# Reading an antibody interface on a Bacillota transcriptional repressor

The target is a transcriptional repressor from Bacillota, possibly a single domain of it.

Target sequence: MERFTIQRKLILDAVSELGHARIKDISKYLEAESYNVSLATIYRNIDSLVNDDLLKKVTLNLKEDYYEIKNQPNHDHFICEKCGKIIDVAPKFNDQKEYVDDLGNLVTSIAVTYYGICKDCKQKSK

Starting antibody Fv, with heavy (HC) and light (LC) chains each numbered sequentially: VH: QVQLVESGGGVVQPGRSLRLSCAASGFIIGRKKIHWVRQAPGKGLEWVAVILAYGGFTYYADSVKGRFTISRDNSKNTLYLQMNSLRAEDTAVYYCARRDVDLGPDVTIRDIWGQGTMVTVSS VL: DIQMTQSPSTLSASVGDRVTITCRASQSINKALAWYQQKPGKAPKLLIYKASTLASGVPLRFSGSGSGTEFTLTISSLQPDDFATYYCQQHILIWTFGQGTKVEIK

Modelled complex:
Amino acid sequence: MERFTIQRKLILDAVSELGHARIKDISKYLEAESYNVSLATIYRNIDSLVNDDLLKKVTLNLKEDYYEIKNQPNHDHFICEKCGKIIDVAPKFNDQKEYVDDLGNLVTSIAVTYYGICKDCKQKSK
Amino acid sequence: QVQLVESGGGVVQPGRSLRLSCAASGFIIGRKKIHWVRQAPGKGLEWVAVILAYGGFTYYADSVKGRFTISRDNSKNTLYLQMNSLRAEDTAVYYCARRDVDLGPDVTIRDIWGQGTMVTVSS
Amino acid sequence: DIQMTQSPSTLSASVGDRVTITCRASQSINKALAWYQQKPGKAPKLLIYKASTLASGVPLRFSGSGSGTEFTLTISSLQPDDFATYYCQQHILIWTFGQGTKVEIK
């Protein structure tokens, strides 16, 4: 129990500091902090943390899954097409809970992803 | 310029409460983990607490667990340390500190510390 | 809990001396060790992280070594600016400091 707690805490620390993290990003962060955790261990802890509603898998149209801390203000994502950075953006639609749409469907969640050129890449491309 | 400035220190009696503030400038306080560290007069450094970025998970030293609460107000860009049931051994300069790990091509680590605020717990 | 023990507590040295400070961890911390310098009335300054990596702007006369439970900070040729108190710190998730080593003028 307590051994799971330290590894879970280290992975929460990594995801918190990275903002949006793939499993390989978490591994690199933990190595930079001089704590070596196998990829299999990271994957199991991520799965557990998502099941415990502490992490959220970010639904993006990308090849690899990203994770973020669940307990945050509601937000959408911007993905830079030049550098791949994932940026949190304020939602432009009303942040509503569940509702029934005009077709009678129960809408339980909305996820919006923007694609474009981030400020930093736009400045470099002058 | 990135800065941390502590305030709220003073003289208080044992058993009383005090809230310290750590005002951040040059960065968004909710996007970085931040520590409290204290130093009793003439003594060494003692880690007190940390609050993680985004989700606000917290960890405490055993010496303060249950008495101190670390928190932040993102709208004021300010970190807090609520200190309850103060004891004489809590007398110290209190620092807030940030360690930043940059995972660029070369991993780099950088610290930012405030100048501290003095808390004196005495009769 | 991981405990950090430094030795010596106080060290007297002259400008130009080679100074060595040791730090022991109560259990393995791999290379998760930092060294700090602190001068009176000032906040601590990061010198070394990951046991042996110099922080930006730190003079090359400072070096760190070790892994596991035993760590060493070395100042190859002590300068007037180096008279200060030095702390080791483990940084696995939380921070734990050693008790400090004061380097004084002989």
């Amino acid at each position: 129990m307590e051994r799971f707690t330290i590894q879970r805490k280290l992975i929460l620390d990594a995801v918190s500091e990275l903002g949006h993290a793939r499993i390989k990003d978490i591994s690199k962060y933990l190595e930079a902090e001089s704590y070596n955790v196998s990829l299999a261990t990271i994957y199991r802890n991520i799965d557990s943390l998502v099941n415990d509603d502490l992490l959220k898998k970010v639904t993006l149209n990308l090849k690899e899954d990203y994770y973020e801390i669940k307990n945050q203000p509601n937000h959408d994502h911007f993905i830079c097409e030049k550098c791949g950075k994932i940026i949190d953006v304020a939602p432009k639609f009303n942040d509503q809970k569940e509702y029934v749409d005009d077709l009678g469907n129960l809408v339980t969640s909305i996820a919006v992803t923007y694609y474009g050129i981030c400020k930093d890449c736009k400045q470099k491309s002058k | 310029q990135v800065q941390l400035v502590e305030s709220g220190g003073g003289v208080v009696q044992p058993g009383r409460s005090l809230r310290l503030s750590c005002a951040a400038s040059g960065f968004i306080i909710g996007r970085k983990k931040i520590h409290w560290v204290r130093q009793a007069p003439g003594k060494g450094l003692e880690w007190v607490a940390v609050i993680l970025a985004y989700g606000g998970f917290t960890y405490y030293a055993d010496s303060v667990k249950g008495r101190f609460t670390i928190s932040r107000d993102n709208s004021k860009n300010t970190l807090y340390l609520q200190m309850n049931s103060l004891r004489a051994e809590d007398t110290a300069v209190y620092y807030c500190a940030r360690r930043d790990v940059d995972l660029g091509p070369d991993v780099t680590i950088r610290d930012i510390w405030g100048q501290g605020t003095m808390v004196t717990v005495s009769s | 809990d991981i405990q950090m023990t430094q030795s010596p507590s106080t060290l007297s040295a002259s400008v130009g001396d080679r100074v060595t400070i040791t730090c022991r961890a109560s259990q393995s911390i791999n290379k998760a060790l930092a060294w700090y310098q602190q001068k009176p009335g000032k906040a601590p300054k990061l010198l070394i992280y990951k046991a042996s990596t110099l922080a930006s702007g730190v003079p090359l006369r400072f070096s760190g070594s070790g892994s596991g439970t035993e760590f060493t900070l070395t100042i190859s040729s002590l300068q007037p600016d180096d008279f200060a108190t030095y702390y080791c710190q483990q940084h696995i998730l939380i921070w734990t400091f050693g008790q400090g080593t004061k380097v004084e003028i002989k």

Every structure and outcome here is computed, and none has been measured.

## The CDR-H2 and CDR-H3 loops

Step 1. What happens with F to L at HC position 57? This CDR-H2 phenylalanine has no consistent target contact in the starting model.

Result: The substitution is disfavored by the calculation. The leucine variant cannot be placed on the target with confidence, so contacts offer no explanation. The parent sequence keeps F57.

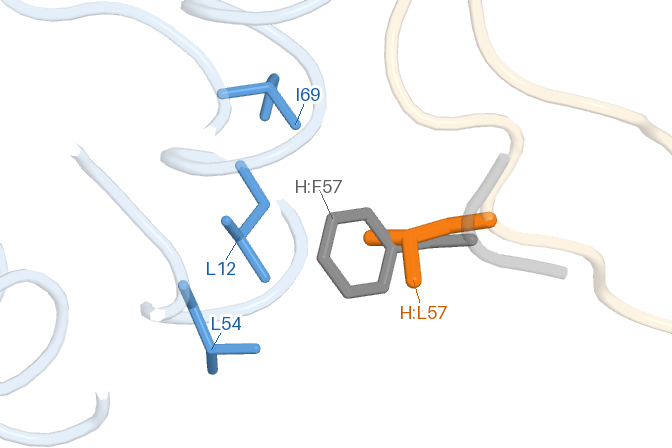
HC F to L at position 57 near target L12, L54 and I69, with the old side chain gray, the new one orange and target residues blue. Here and below, any dashes link polar atoms that lie close in one sampled model; the discussion ignores those that don't recur across predictions.

Step 2. How does V to W at HC position 101 fare? The valine, in CDR-H3, rests against target Y29.

Result: It is predicted to be neutral, and valine stays. Tryptophan keeps Y29, reaches target A32 and E33, and hydrogen-bonds to E33. There seems to be room for a large ring, but the extra contact brings no clear advantage.

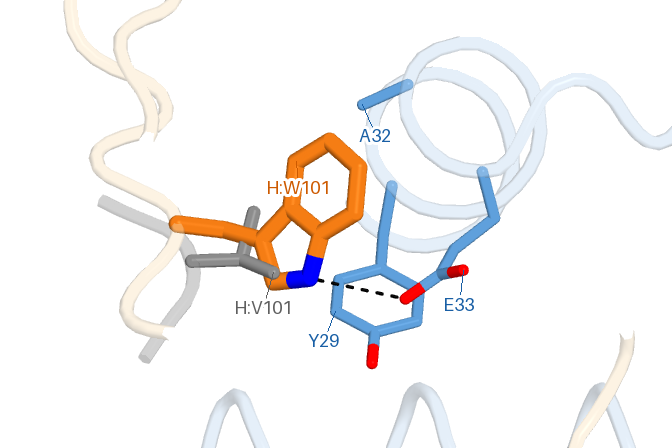
HC V to W at position 101, with target Y29, A32 and E33.

Step 3. What about P to D at HC position 105, together with R to T at HC position 110? Neither CDR-H3 residue is in regular contact with the target.

Result: The pair is computed to be favorable, and both join the parent sequence. The new residues make no lasting contact either. Loop shape or charge may be responsible, and the two effects cannot be separated.

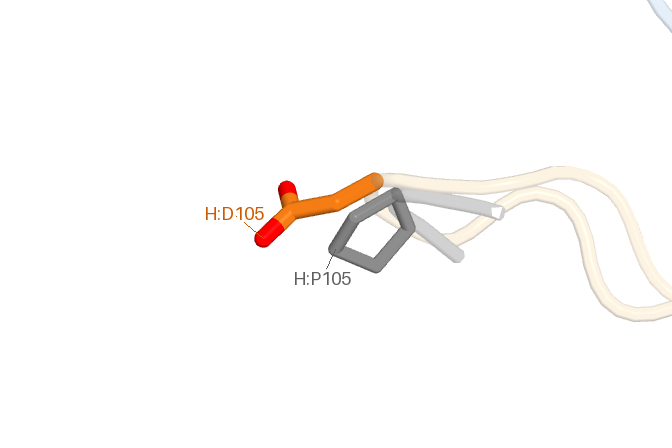
HC P to D at position 105, with no target residue near enough to draw.

Step 4. What does L to S at HC position 103 do? This CDR-H3 leucine lies against target K28 and Y29 and forms a backbone hydrogen bond with K28.

Result: The change is predicted to be deleterious and is dropped. Serine loses hold of the target, and contacts from HC V107 to target A32 and LC H91 to target E33 also disappear. The leucine probably anchors the loop on this helix in a way that a small polar group cannot.

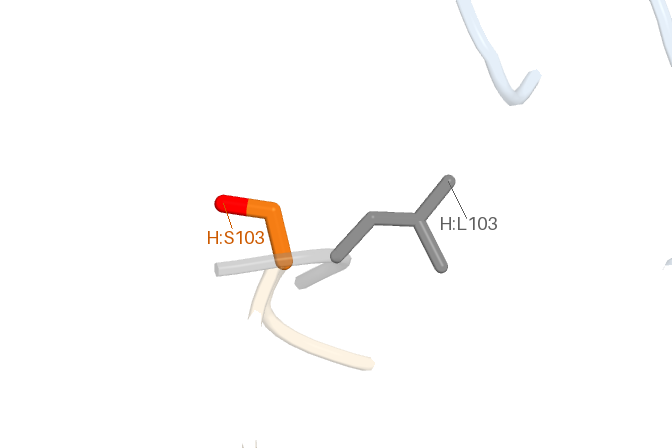
HC L to S at position 103, with the old binder overlaid on the new pose and no target residue near enough to draw.

Step 5. What follows from G to S at HC position 55? The CDR-H2 glycine only grazes target I69 and N71.

Result: The calculation disfavors serine, so glycine remains. Serine hydrogen-bonds to target S16 and meets I69, and HC A53 gains contact with target E17, but HC F57 loses I69. A side chain here may displace the neighboring ring or strain a turn that suits glycine.

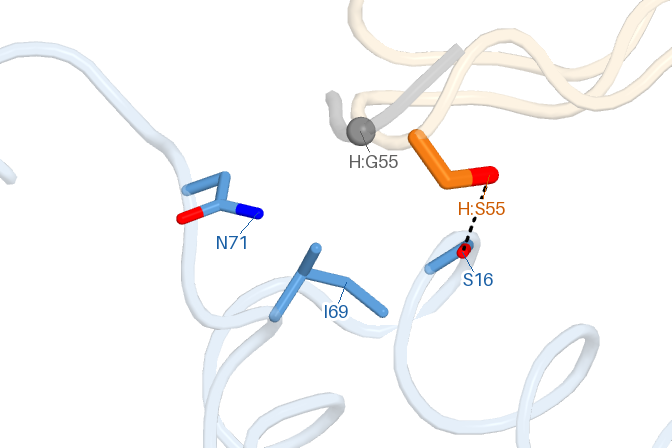
HC G to S at position 55, with target S16, I69 and N71.

Step 6. How do R to H at HC position 31 and R to G at HC position 99 fare together? R31, in CDR-H1, has no stable target contact, while R99, in CDR-H3, brushes target E17.

Result: They are computed to be unfavorable, and neither is kept. Neither new residue holds a contact. HC V101 gains target E33, but HC Y54 loses target G19 and HC L103 loses its bond to K28. HC D100 also ends up near target E17, so removing positive charge may leave two acids repelling each other.

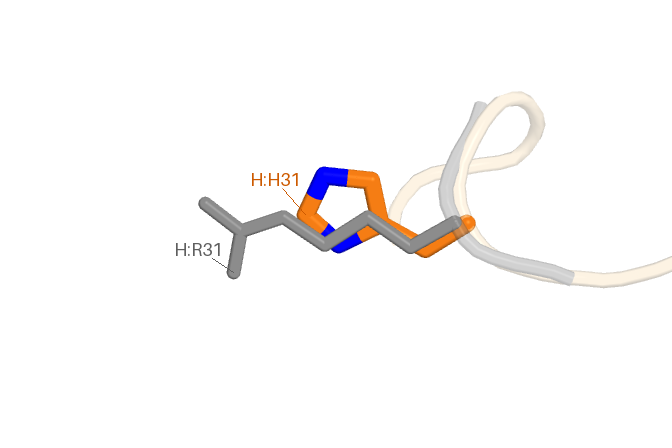
HC R to H at position 31, with no target residue near enough to draw.

Step 7. What is the effect of A to K at HC position 53 with Y to Q at HC position 59? In CDR-H2, the alanine sits against target S16 and the tyrosine against target K9.

Result: The combination is predicted to be strongly deleterious and is discarded. Both new side chains only skim those partners. HC K33 loses its packing with target E17 and HC Y54 loses S16 and G19, although HC L103 picks up target D25. Lysine may be too long for this spot, but the lost tyrosine could matter too.

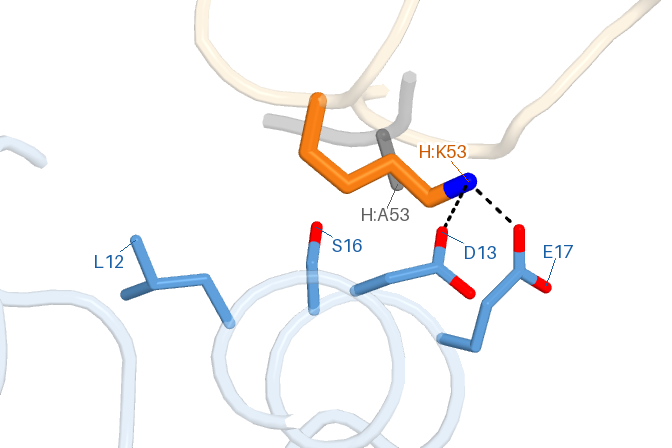
HC A to K at position 53, with the old binder overlaid on the new pose and target L12, D13, S16 and E17.

Step 8. What does Y to R at HC position 54 bring? This CDR-H2 tyrosine touches target S16, G19, I69 and Q72.

Result: Arginine is favored by the calculation and enters the parent sequence. It keeps G19 and Q72 and hydrogen-bonds to the backbone of S16, while HC A53 gains target E17. S16 lies near the end of a helix, where exposed carbonyls plausibly suit a long, positively charged donor.

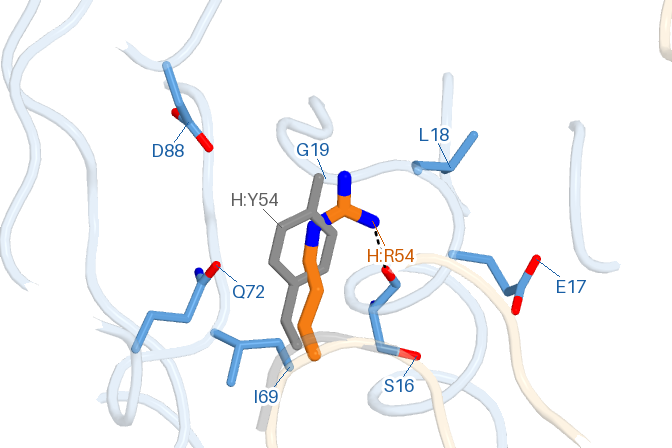
HC Y to R at position 54, with target S16, E17, L18, G19, I69, Q72 and D88.

Step 9. What about G to N at HC position 55 plus Y to H at HC position 59? The glycine lightly touches target I69 and N71, and the tyrosine leans on target K9.

Result: This pair is computed to be unfavorable, leaving the parent sequence unchanged. Asparagine meets I69 and histidine shifts to target M1, while HC F57 loses target L12, L54 and I69. Either substitution could contribute, though the pattern echoes step 5: position 55 touches I69 and the phenylalanine no longer does.

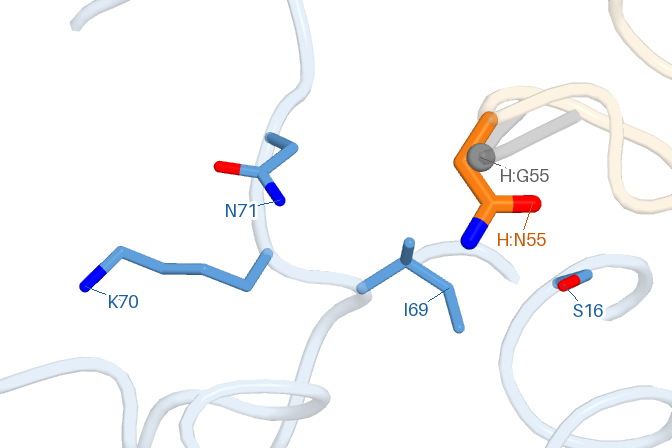
HC G to N at position 55, with target S16, I69, K70 and N71.

Step 10. How does L to G at HC position 52 turn out? The CDR-H2 leucine lies against target D13.

Result: Glycine is predicted to be deleterious and is not retained. It makes no lasting contact. HC R54 gains a bond to the target E17 backbone but loses Q72, HC F57 loses target L54, and HC K33 loses a hydrogen bond to target Y29. The leucine's shape probably helps seat its neighbors.

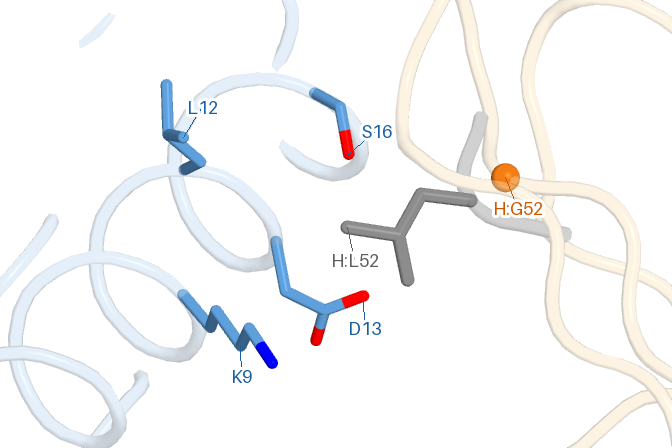
HC L to G at position 52, with target K9, L12, D13 and S16.

## Where CDR-H3 meets the light chain

Step 11. What comes of V to A at HC position 101 with L to S at LC position 93? In this parent the valine only brushes target A32 and E33, while the CDR-L3 leucine nestles against target I6, K9 and L10.

Result: The calculation strongly disfavors the pair, and both are dropped. Alanine grazes E33, and serine only skims K9 and L10. Hydrogen bonds from HC K33 to target Y29 and LC K31 to target S34 vanish, though HC R54 gains one to the E17 backbone. Lost hydrophobic packing at LC 93 is a plausible cause, but it is not tested alone.

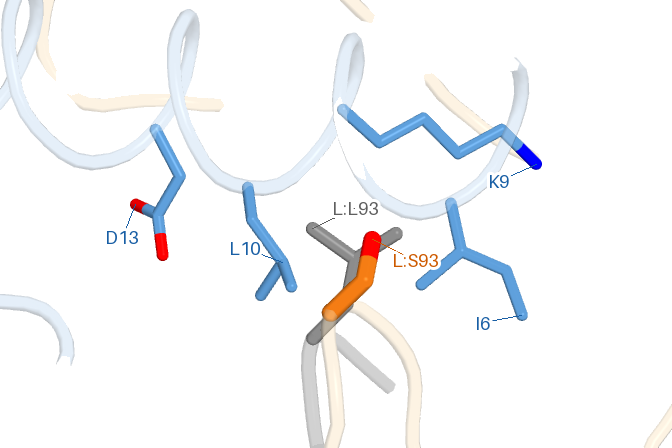
LC L to S at position 93, with target I6, K9, L10 and D13.

Step 12. What does V to P at HC position 107 change? This CDR-H3 valine contacts target A32.

Result: Proline is predicted to be neutral, so valine stays. The A32 contact persists, suggesting that either compact nonpolar side chain can serve.

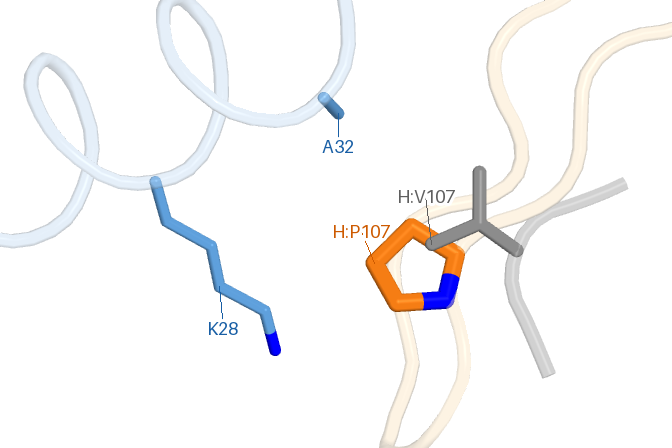
HC V to P at position 107, with target K28 and A32.

Step 13. How does D to T at HC position 111 fare? This CDR-H3 aspartate makes no consistent contact with the target.

Result: The substitution is predicted to be beneficial and is carried forward. Threonine has no steady contact either, but HC R99 now forms a salt bridge with target E33, and LC A32 meets target Y35. LC K31 loses its backbone hydrogen bond with target S34. Removing the aspartate may free R99 to pair with the target's acid.

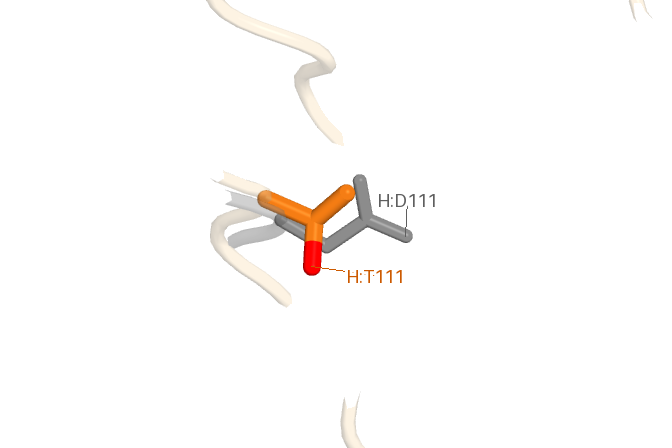
HC D to T at position 111, with no target residue near enough to draw.

## The flanks around target K9 and Y35

Step 14. What happens with Y to D at HC position 59? The tyrosine lies along target K9.

Result: Aspartate is disfavored by the calculation and is not kept. Despite its opposite charge, it forms no lasting contact with the lysine. HC F57 moves onto K9 and gives up target L54 and I69. A broad ring against the lysine's carbon chain seems more useful than a short acid, consistent with the glutamine and histidine variants.

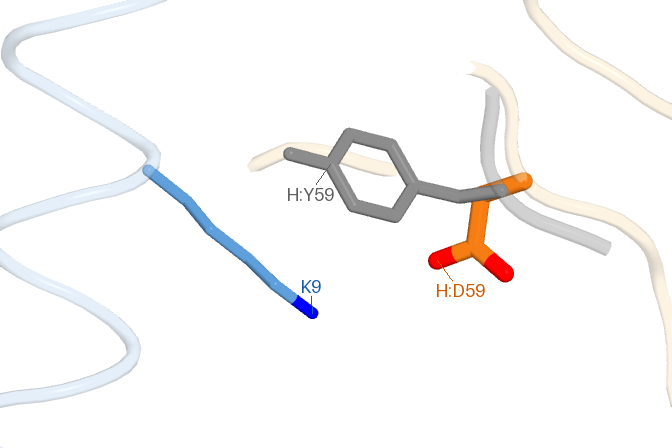
HC Y to D at position 59, with target K9.

Step 15. What about L to I at HC position 52 with A to R at LC position 32? The leucine contacts target D13, and the CDR-L1 alanine contacts target Y35.

Result: The pair is computed to be strongly unfavorable and is set aside. Isoleucine only grazes D13. Arginine spreads over target E33, S34 and Y35 and bonds to the S34 backbone, while HC R31 gains target S16 and a salt bridge with target D88. However, HC K33 loses its packing with target E17, and HC A53 loses S16 and E17. Either substitution may push the binder off its seat.

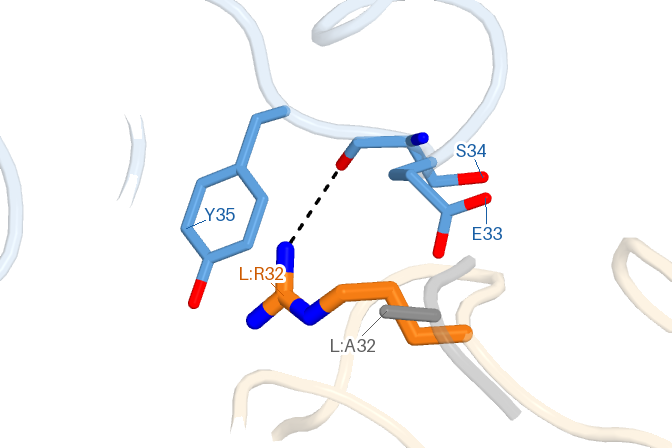
LC A to R at position 32, with target E33, S34 and Y35.

## The whole interface

The best design comes from step 13 and carries four HC substitutions: Y to R at position 54, P to D at 105, R to T at 110 and D to T at 111. The calculation favors it over the start by a wide margin and models its interface with confidence.

Final sequence: VH: QVQLVESGGGVVQPGRSLRLSCAASGFIIGRKKIHWVRQAPGKGLEWVAVILARGGFTYYADSVKGRFTISRDNSKNTLYLQMNSLRAEDTAVYYCARRDVDLGDDVTITTIWGQGTMVTVSS VL: DIQMTQSPSTLSASVGDRVTITCRASQSINKALAWYQQKPGKAPKLLIYKASTLASGVPLRFSGSGSGTEFTLTISSLQPDDFATYYCQQHILIWTFGQGTKVEIK

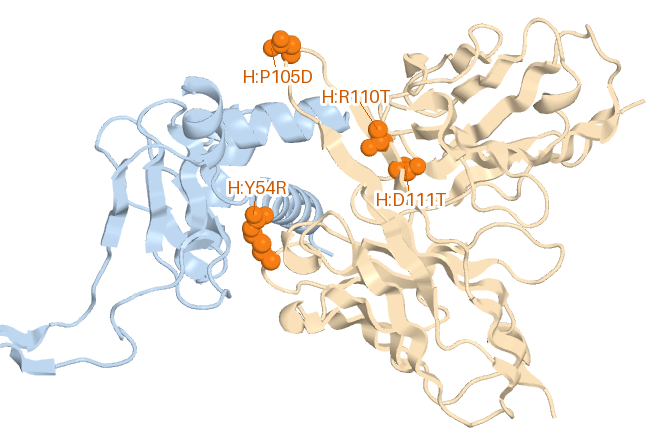
The final complex, with the target pale blue, the binder pale orange and side chains that differ from the start as orange spheres.

The predictions favor positive, hydrogen-bonding side chains facing the target's acids and helix end: HC K33 at D13 and E17, HC R54 at the S16 backbone, and HC R99 at E33. They also favor threonine over aspartate at HC 111, which acts without steady target contact.

Nonpolar and aromatic residues supply the packing. HC L52 covers target D13, HC F57 covers L12, L54 and I69, HC Y59 lies along K9, and HC L103 rests on Y29. LC I92 and L93 span target I6, K9, L10 and Y35, beside a hydrogen bond from LC H91 to E33. HC 101 tolerates tryptophan and HC 107 tolerates proline, with no predicted gain.

The calculations argue against shrinking HC 52, 57, 59 or 103 and against replacing the glycine at HC 55. On the weaker evidence of paired substitutions, they also favor keeping HC A53 and LC A32 small and LC 93 hydrophobic. New contacts that come at the expense of this packing tend to be disfavored.